# Reading a nanobody interface on a cyanobacterial protease

A lone tryptophan is the only aromatic residue in this site, where it keeps company with several leucines and a strand running through valines to an arginine. The target is the nickel-type superoxide dismutase maturation protease from Cyanophyceae, and the binder is a nanobody. All structures and outcomes here come from computational prediction, and none has been measured at the bench.

Target sequence: MVLWLLRQRRRFRVVGASMLPLLEPGVEVLIDPSAYRQQRPQPGDLVVADHPRQPGLLLIKWVVYVDADGCFLQGLNAMESTDSRKFGLVPWAGLVGQVVCRLP

Starting nanobody: DVQLVESGGGLVQPGGSLRLSCAASGRTFDLFYTGWFRQAPGKAREFVVAINIFGNTKDAVSLEGRFTISRDNAKNTVYLQINSLRPEDTAVYYCASSTSFAVTANTFLGKVDYWGQGTLVTVSS

Predicted structure:
């Protein structure tokens, strides 16, 4: 209960090419895991999310639109991205956090 | 390694319109948000509006839609259309950009990485 108030950023390493040229493979990003506890994502946010059909597989994508059931996510590099165009909406529970910035 | 150059400021009458331009050069793909602030004499710099590379915008609520931002990716240029100009819109307008992916109207000022030198807009009858 009290630990829910810990406001820590987390590092994730980008794997794959789905966000090229914005995010190169191997770049680390900072994630705010609390970003969506009191509000939903908005179009244009970068997020880390769980793949809705492969537990434990994390995705980094941008939010194209939202509806009542979740987010439609896409990669920036269409040729190298498997995303909501293939597996549909990512449910709210699948959002890990908002990508805040790159690390040097 | 990034320069922002504003243009389009000038003297206009109340009720008029202006289109400001912000041309970016250098490593512009690292810029995720680009937007506008304004500063009237003796006042703090105030957020107006911003747009990200996907075309999504963040607006200051107090401006009630009179300010419209757009971008032309081919020219690396962001535009501010100001309609129904009022004397209280008189200010220096600054282009600003950020490499941060997480920006709100309240947080953008602290996340600006690059500023332009500003363009003056004067609204006077």
């Amino acid at each position: 209960m009290v630990l829910w108030l810990l406001r820590q950023r987390r590092r994730f390493r980008v794997v794959g090419a789905s966000m090229l040229p914005l995010l190169e493979p191997g770049v680390e990003v900072l994630i705010d895991p609390s970003a969506y506890r009191q509000q939903r994502p908005q179009p244009g946010d970068l997020v880390v999310a769980d793949h809705p059909r492969q537990p434990g597989l994390l995705l980094i994508k941008w939010v194209v639109y939202v509806d009542a059931d979740g987010c439609f996510l896409q990669g920036l590099n269409a040729m190298e991205s498997t995303d909501s165009r293939k597996f549909g909406l990512v449910p709210w529970a699948g959002l890990v956090g908002q990508v805040v910035c790159r690390l040097p | 390694d990034v320069q922002l150059v504003e243009s389009g400021g000038g003297l206009v009458q109340p009720g008029g319109s202006l289109r400001l331009s912000c041309a970016a050069s250098g490593r512009t793909f690292d810029l995720f948000y680009t937007g506008w602030f304004r500063q009237a004499p003796g006042k703090a710099r105030e957020f107006v509006v911003a747009i990200n590379i996907f075309g999504n915008t963040k607006d200051a609520v107090s401006l009630e839609g009179r300010f419209t931002i757009s971008r032309d990716n081919a020219k690396n240029t962001v535009y501010l259309q100001i309609n129904s100009l009022r004397p209280e819109d008189t200010a220096v307008y600054y282009c600003a950009s950020s490499t941060s992916f997480a920006v709100t109207a309240n947080t953008f000022l602290g996340k600006v990485d690059y500023w332009g030198q500003g363009t003056l807009v004067t609204v006077s009858s």

Numbering is sequential along each chain, with no antibody scheme. Every mutation is in the binder, and each mutant is made from and compared with the parent sequence, meaning the best design so far.

## The hydrophobic face and the CDR3 strand contact

F54L, in CDR2, is predicted to destabilize the complex. Binder Phe54 lies against target Gly44, Leu46, Trp62 and Leu76, whereas the smaller leucine reaches only Trp62 and Leu76. Binder Ile53 also loses target Leu22, and binder Phe101 loses target Arg102.

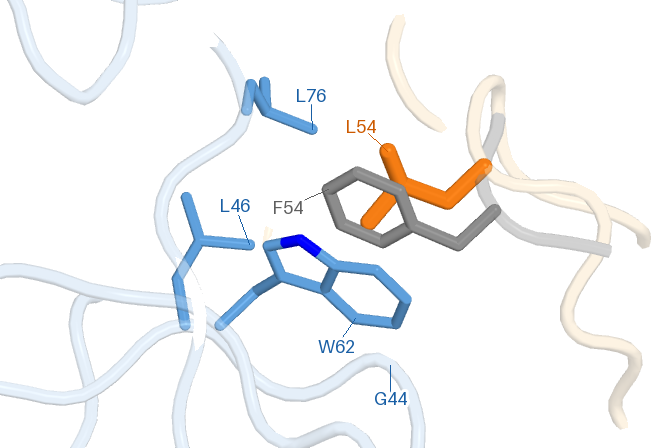
F54L beside target Gly44, Leu46, Trp62 and Leu76, with the old side chain gray, the new one orange and target residues blue. Each close-up shows one of several predicted models, with close polar atoms joined by dashes; the text follows the consensus of the predictions, so the two can differ.

D30E+F32Y+A102G scores below the parent sequence. In CDR1, Glu30 gains a backbone hydrogen bond to target Arg102, and Tyr32 bonds to the target's Gly44 backbone. However, glycine in CDR3 gives up most of alanine's contact with target Gln98 and Val100. Binder Asn52 loses its bond to Gly44, and binder Phe54 leaves target Gly44 and Leu46. No single mutation can be blamed.

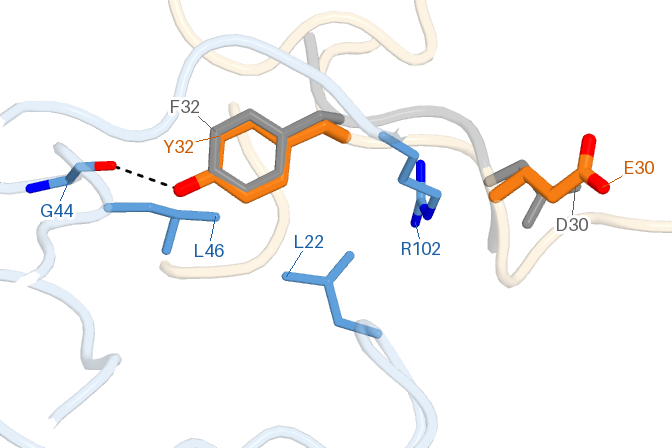
F32Y and D30E near target Leu22, Gly44, Leu46 and Arg102.

F101W, in CDR3, is predicted to be severely damaging. Binder Phe101 nestles among target Leu22, Leu23, Leu46 and the stretch from Val99 to Arg102, pairing its backbone with Val100. With tryptophan the nanobody cannot be placed reliably, perhaps because the larger ring does not fit.

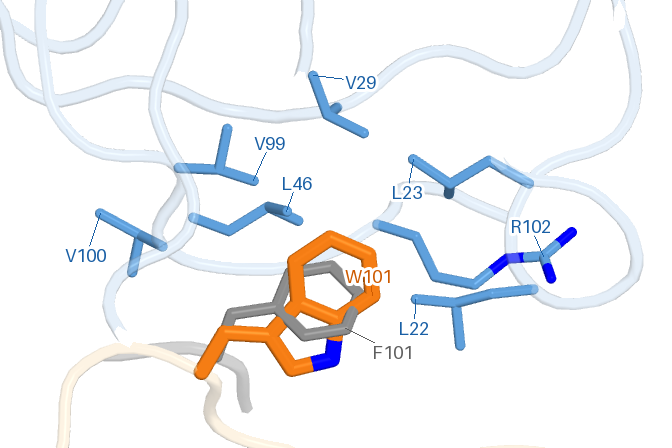
F101W among target Leu22, Leu23, Leu46, Val99 and Val100.

Predicted affinity is far lower for F54S+F101N+A102E. Polar or charged groups replace side chains that covered the target's leucines, valines and Trp62, and no dependable binding geometry emerges. Lost hydrophobic burial is a likely cause, though the mutations cannot be separated.

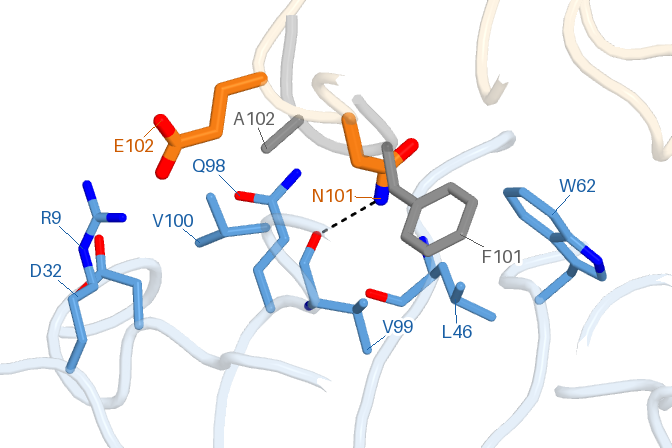
F101N and A102E with target Leu46, Trp62, Gln98, Val99 and Val100.

The A102T mutant is predicted to bind more weakly. Threonine still meets target Gln98 and Val100, but binder Ser100 loses its hydrogen bond to the Val100 backbone. A branched side chain may nudge CDR3 out of line with the strand.

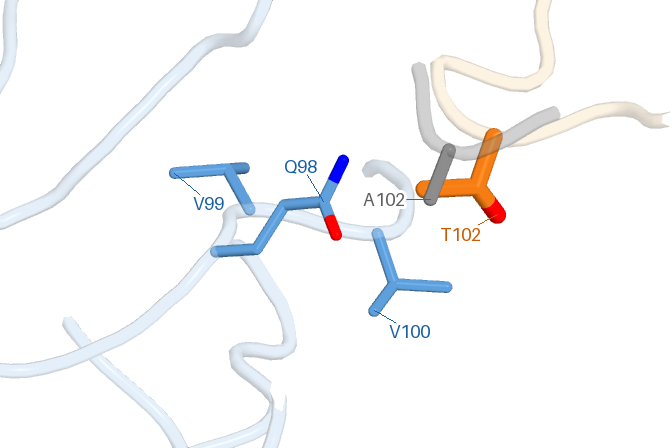
A102T against target Gln98, Val99 and Val100.

## CDR1 and CDR2 along the target's loops

F29W+K58D scores far below the parent sequence. Binder Phe29 only grazes target Leu22 and Arg102, while binder Lys58 hydrogen-bonds to target Gln42. The mutant's placement is too uncertain to interpret, so added bulk, charge reversal or both could be responsible.

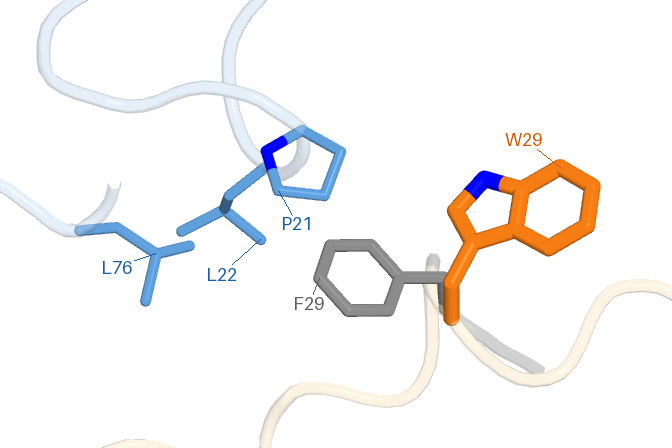
F29W, overlaid on the parent's pose, near target Pro21, Leu22 and Leu76.

I53F is predicted to be tolerated, with no clear gain, and is not kept. The ring retains target Leu22 and reaches Leu76, but binder Asn56 loses its bond to the target's Gly44 backbone. These changes may cancel.

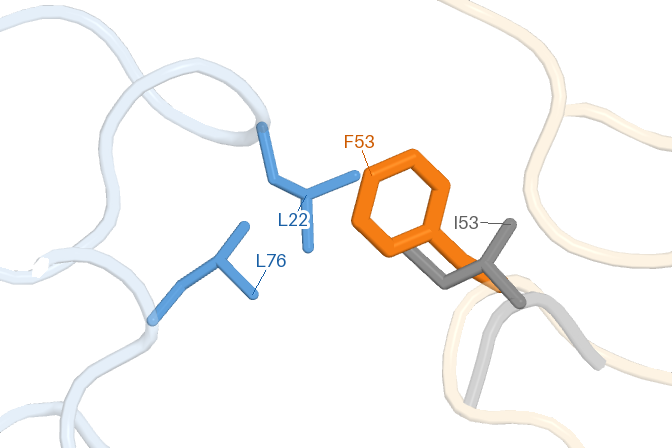
I53F with target Leu22 and Leu76.

F54I is predicted to destabilize the complex greatly. Like leucine, isoleucine keeps only target Trp62 and Leu76. In addition, binder Asn52 and Asn56 lose their bonds to target Gly44, and binder Phe32 leaves target Leu46. In this background the mutation seems to unsettle its neighbours.

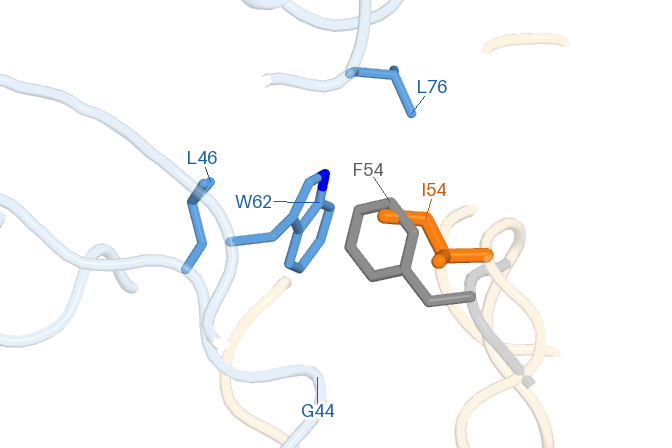
F54I beside target Gly44, Leu46, Trp62 and Leu76.

F29S+F32Y is predicted to bind more tightly and becomes the parent sequence. Serine replaces a ring that hardly engaged the target. Binder Tyr32 preserves the packing against target Leu22 and Leu46, and its hydroxyl can now bond to the Gly44 backbone, although binder Phe54 withdraws from Gly44 and Leu46. The new bond plausibly helps, but F32Y also appeared in a mutant that scored lower, so the credit belongs to the pair.

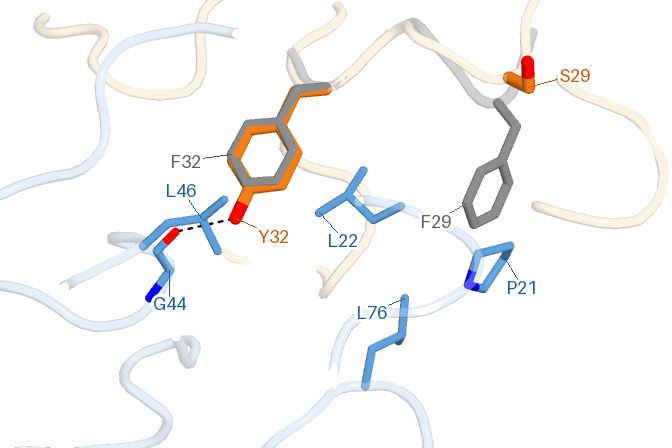
F32Y and F29S near target Pro21, Leu22, Gly44 and Leu46.

## Around the target's Val100 to Arg102 strand

D30S scores about level with the parent sequence, which stays unchanged. In this parent, binder Asp30 rests against target Arg102, forming a salt bridge and a backbone hydrogen bond. Serine keeps only the backbone bond, suggesting that the charge pair adds little.

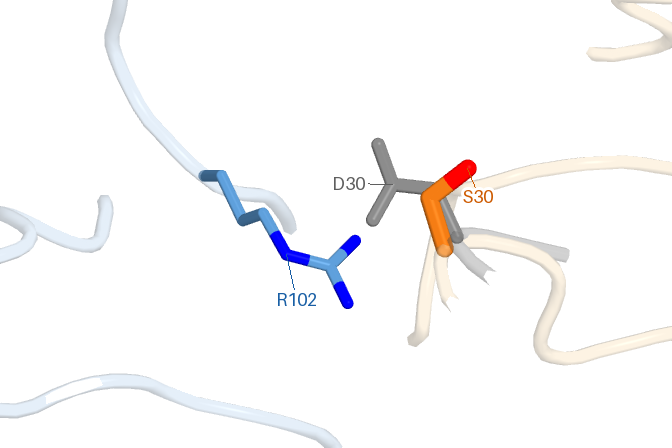
D30S next to target Arg102.

S100W is predicted to stabilize the complex and is carried forward. Serine's hydrogen bond to the target's Val100 backbone gives way to an indole lying across target Val100 and Cys101. Binder Ala102 also gains a backbone-to-backbone bond with Val100. The ring probably buries nonpolar surface while helping CDR3 pair with the strand.

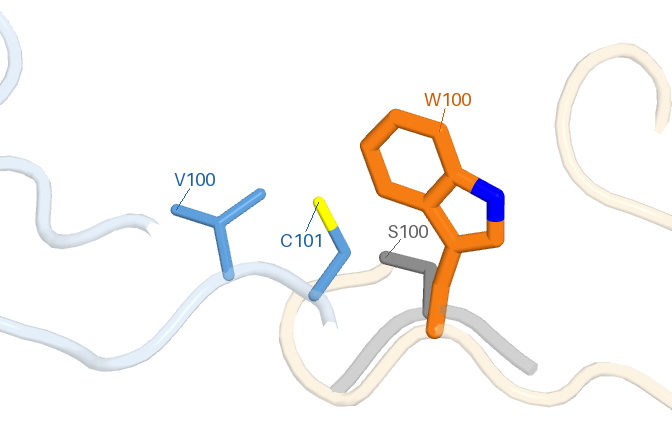
S100W with target Val100 and Cys101.

With F101N, predicted affinity is much lower. A small amide replaces the ring seated among the target's leucines and valines, and no trustworthy bound arrangement remains. Together with F101W, this suggests that both size and hydrophobicity matter here.

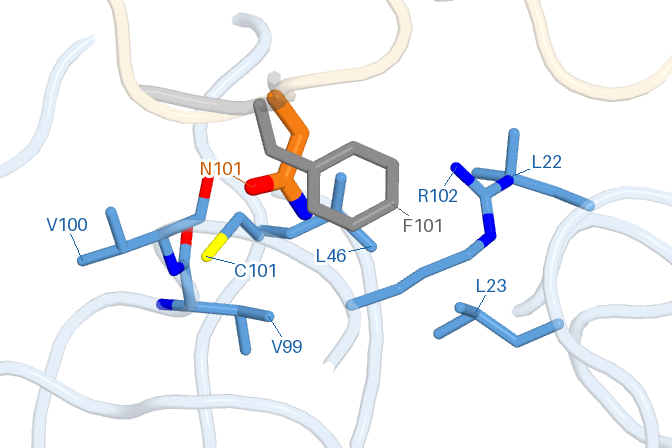
F101N, overlaid on the parent's pose, among target Leu22, Leu23, Leu46 and Val99 to Arg102.

## The flanks at target Pro21, Arg102 and Gly44

S29N is predicted to be neutral and is not adopted. Serine skims target Leu22 and Arg102, whereas asparagine settles against target Pro21, a contact apparently worth little by itself.

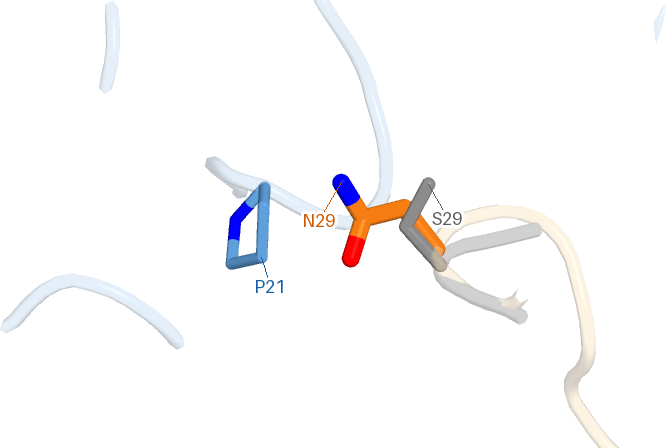
S29N beside target Pro21.

S29Y+D30Q is predicted to be strongly damaging. Tyrosine only brushes target Pro21 and Leu22, while glutamine loses aspartate's salt bridge, backbone bond and close packing with target Arg102. Since D30S shed the charge harmlessly, a displaced CDR1 seems a likelier explanation than charge alone.

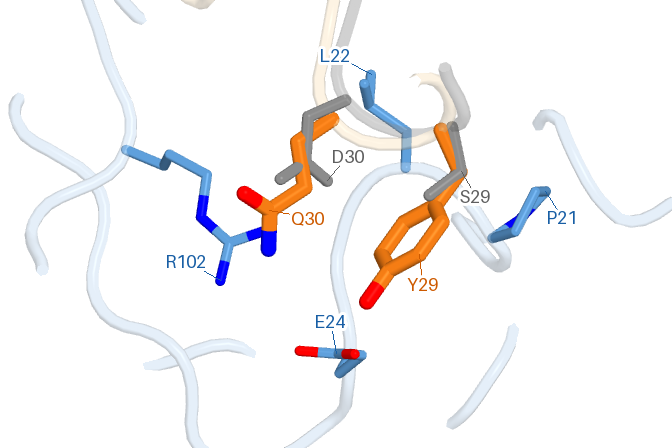
D30Q and S29Y near target Pro21, Leu22, Glu24 and Arg102.

D30E leaves predicted affinity about the same, and the parent sequence stands. Glutamate retains the backbone bond and packing with target Arg102 but not the salt bridge, which again looks dispensable.

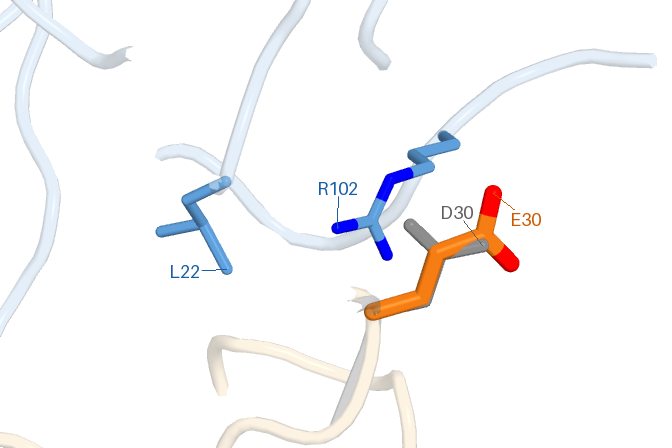
D30E with target Leu22 and Arg102.

N52S+N56S is predicted to bind more weakly. Binder Asn52, already only lightly touching target Gly44, becomes a serine with no lasting contact. At binder position 56, serine loses the bond to the Gly44 backbone and most of the packing against target Pro43 and Gly44. The serines are probably too short to reach.

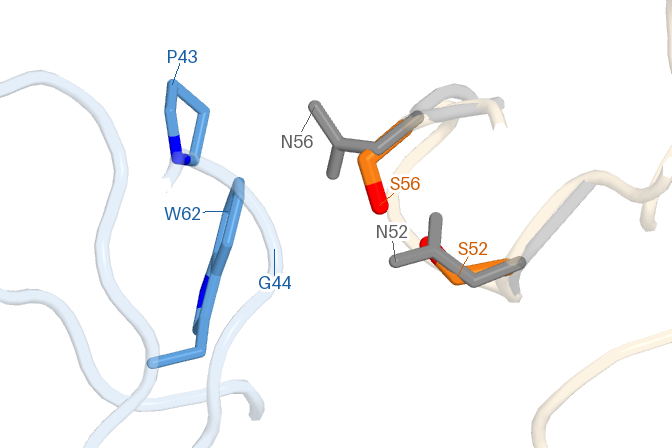
N56S and N52S near target Pro43, Gly44 and Trp62.

S29N+D30E+F54T scores above the parent sequence and replaces it. Binder Asn29 meets target Pro21, binder Glu30 holds target Arg102 without a salt bridge, and binder Thr54 keeps target Trp62 but releases Leu76. Binder Ile53 takes up Leu76 and binder Asn52 regains its bond to target Gly44, while binder Lys58 loses target Gln42. S29N and D30E were each neutral alone, which points to F54T or to the combination, but F54T is never isolated.

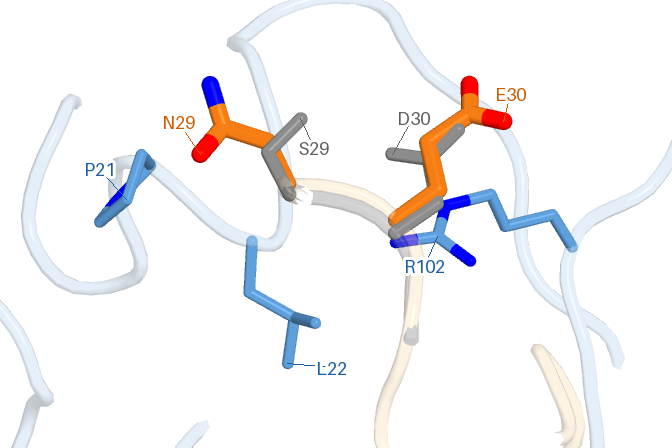
D30E and S29N with target Pro21, Leu22 and Arg102.

## The whole interface

The best design carries F29N+D30E+F32Y+F54T+S100W relative to the start. It scores far above the starting nanobody, and its interface is predicted with confidence.

Final sequence: DVQLVESGGGLVQPGGSLRLSCAASGRTNELYYTGWFRQAPGKAREFVVAINITGNTKDAVSLEGRFTISRDNAKNTVYLQINSLRPEDTAVYYCASSTWFAVTANTFLGKVDYWGQGTLVTVSS

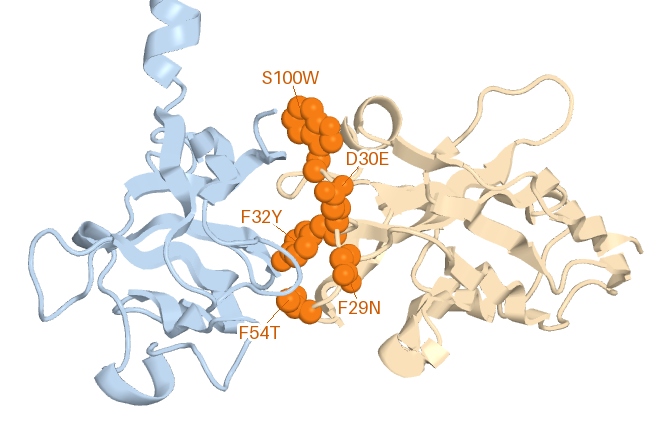
The final complex, with the target pale blue, the binder pale orange and side chains that differ from the start as orange spheres.

The predictions favor a CDR3 that pairs its backbone with target Val100 and covers the surrounding nonpolar surface. That means phenylalanine at binder position 101, flanked by tryptophan at 100 and alanine at 102. They also favor hydrogen bonds to the target's Gly44 backbone from binder Tyr32, Asn52 and Asn56, with a hydrophobic residue at binder position 53 against target Leu22.

Binder position 54, facing target Trp62, appears to depend on context: leucine and isoleucine score below phenylalanine in the starting design, yet threonine features in the final one. Binder position 30 accepts aspartate, glutamate or serine, all of which keep the backbone bond to target Arg102, and position 29 suits serine or asparagine.

The predictions disfavor tryptophan or asparagine at binder position 101, threonine at 102, and shortening Asn52 and Asn56 together. Tryptophan or tyrosine at 29, glutamine at 30, aspartate at 58 and glycine or glutamate at 102 also deserve caution, although each is seen only alongside other mutations.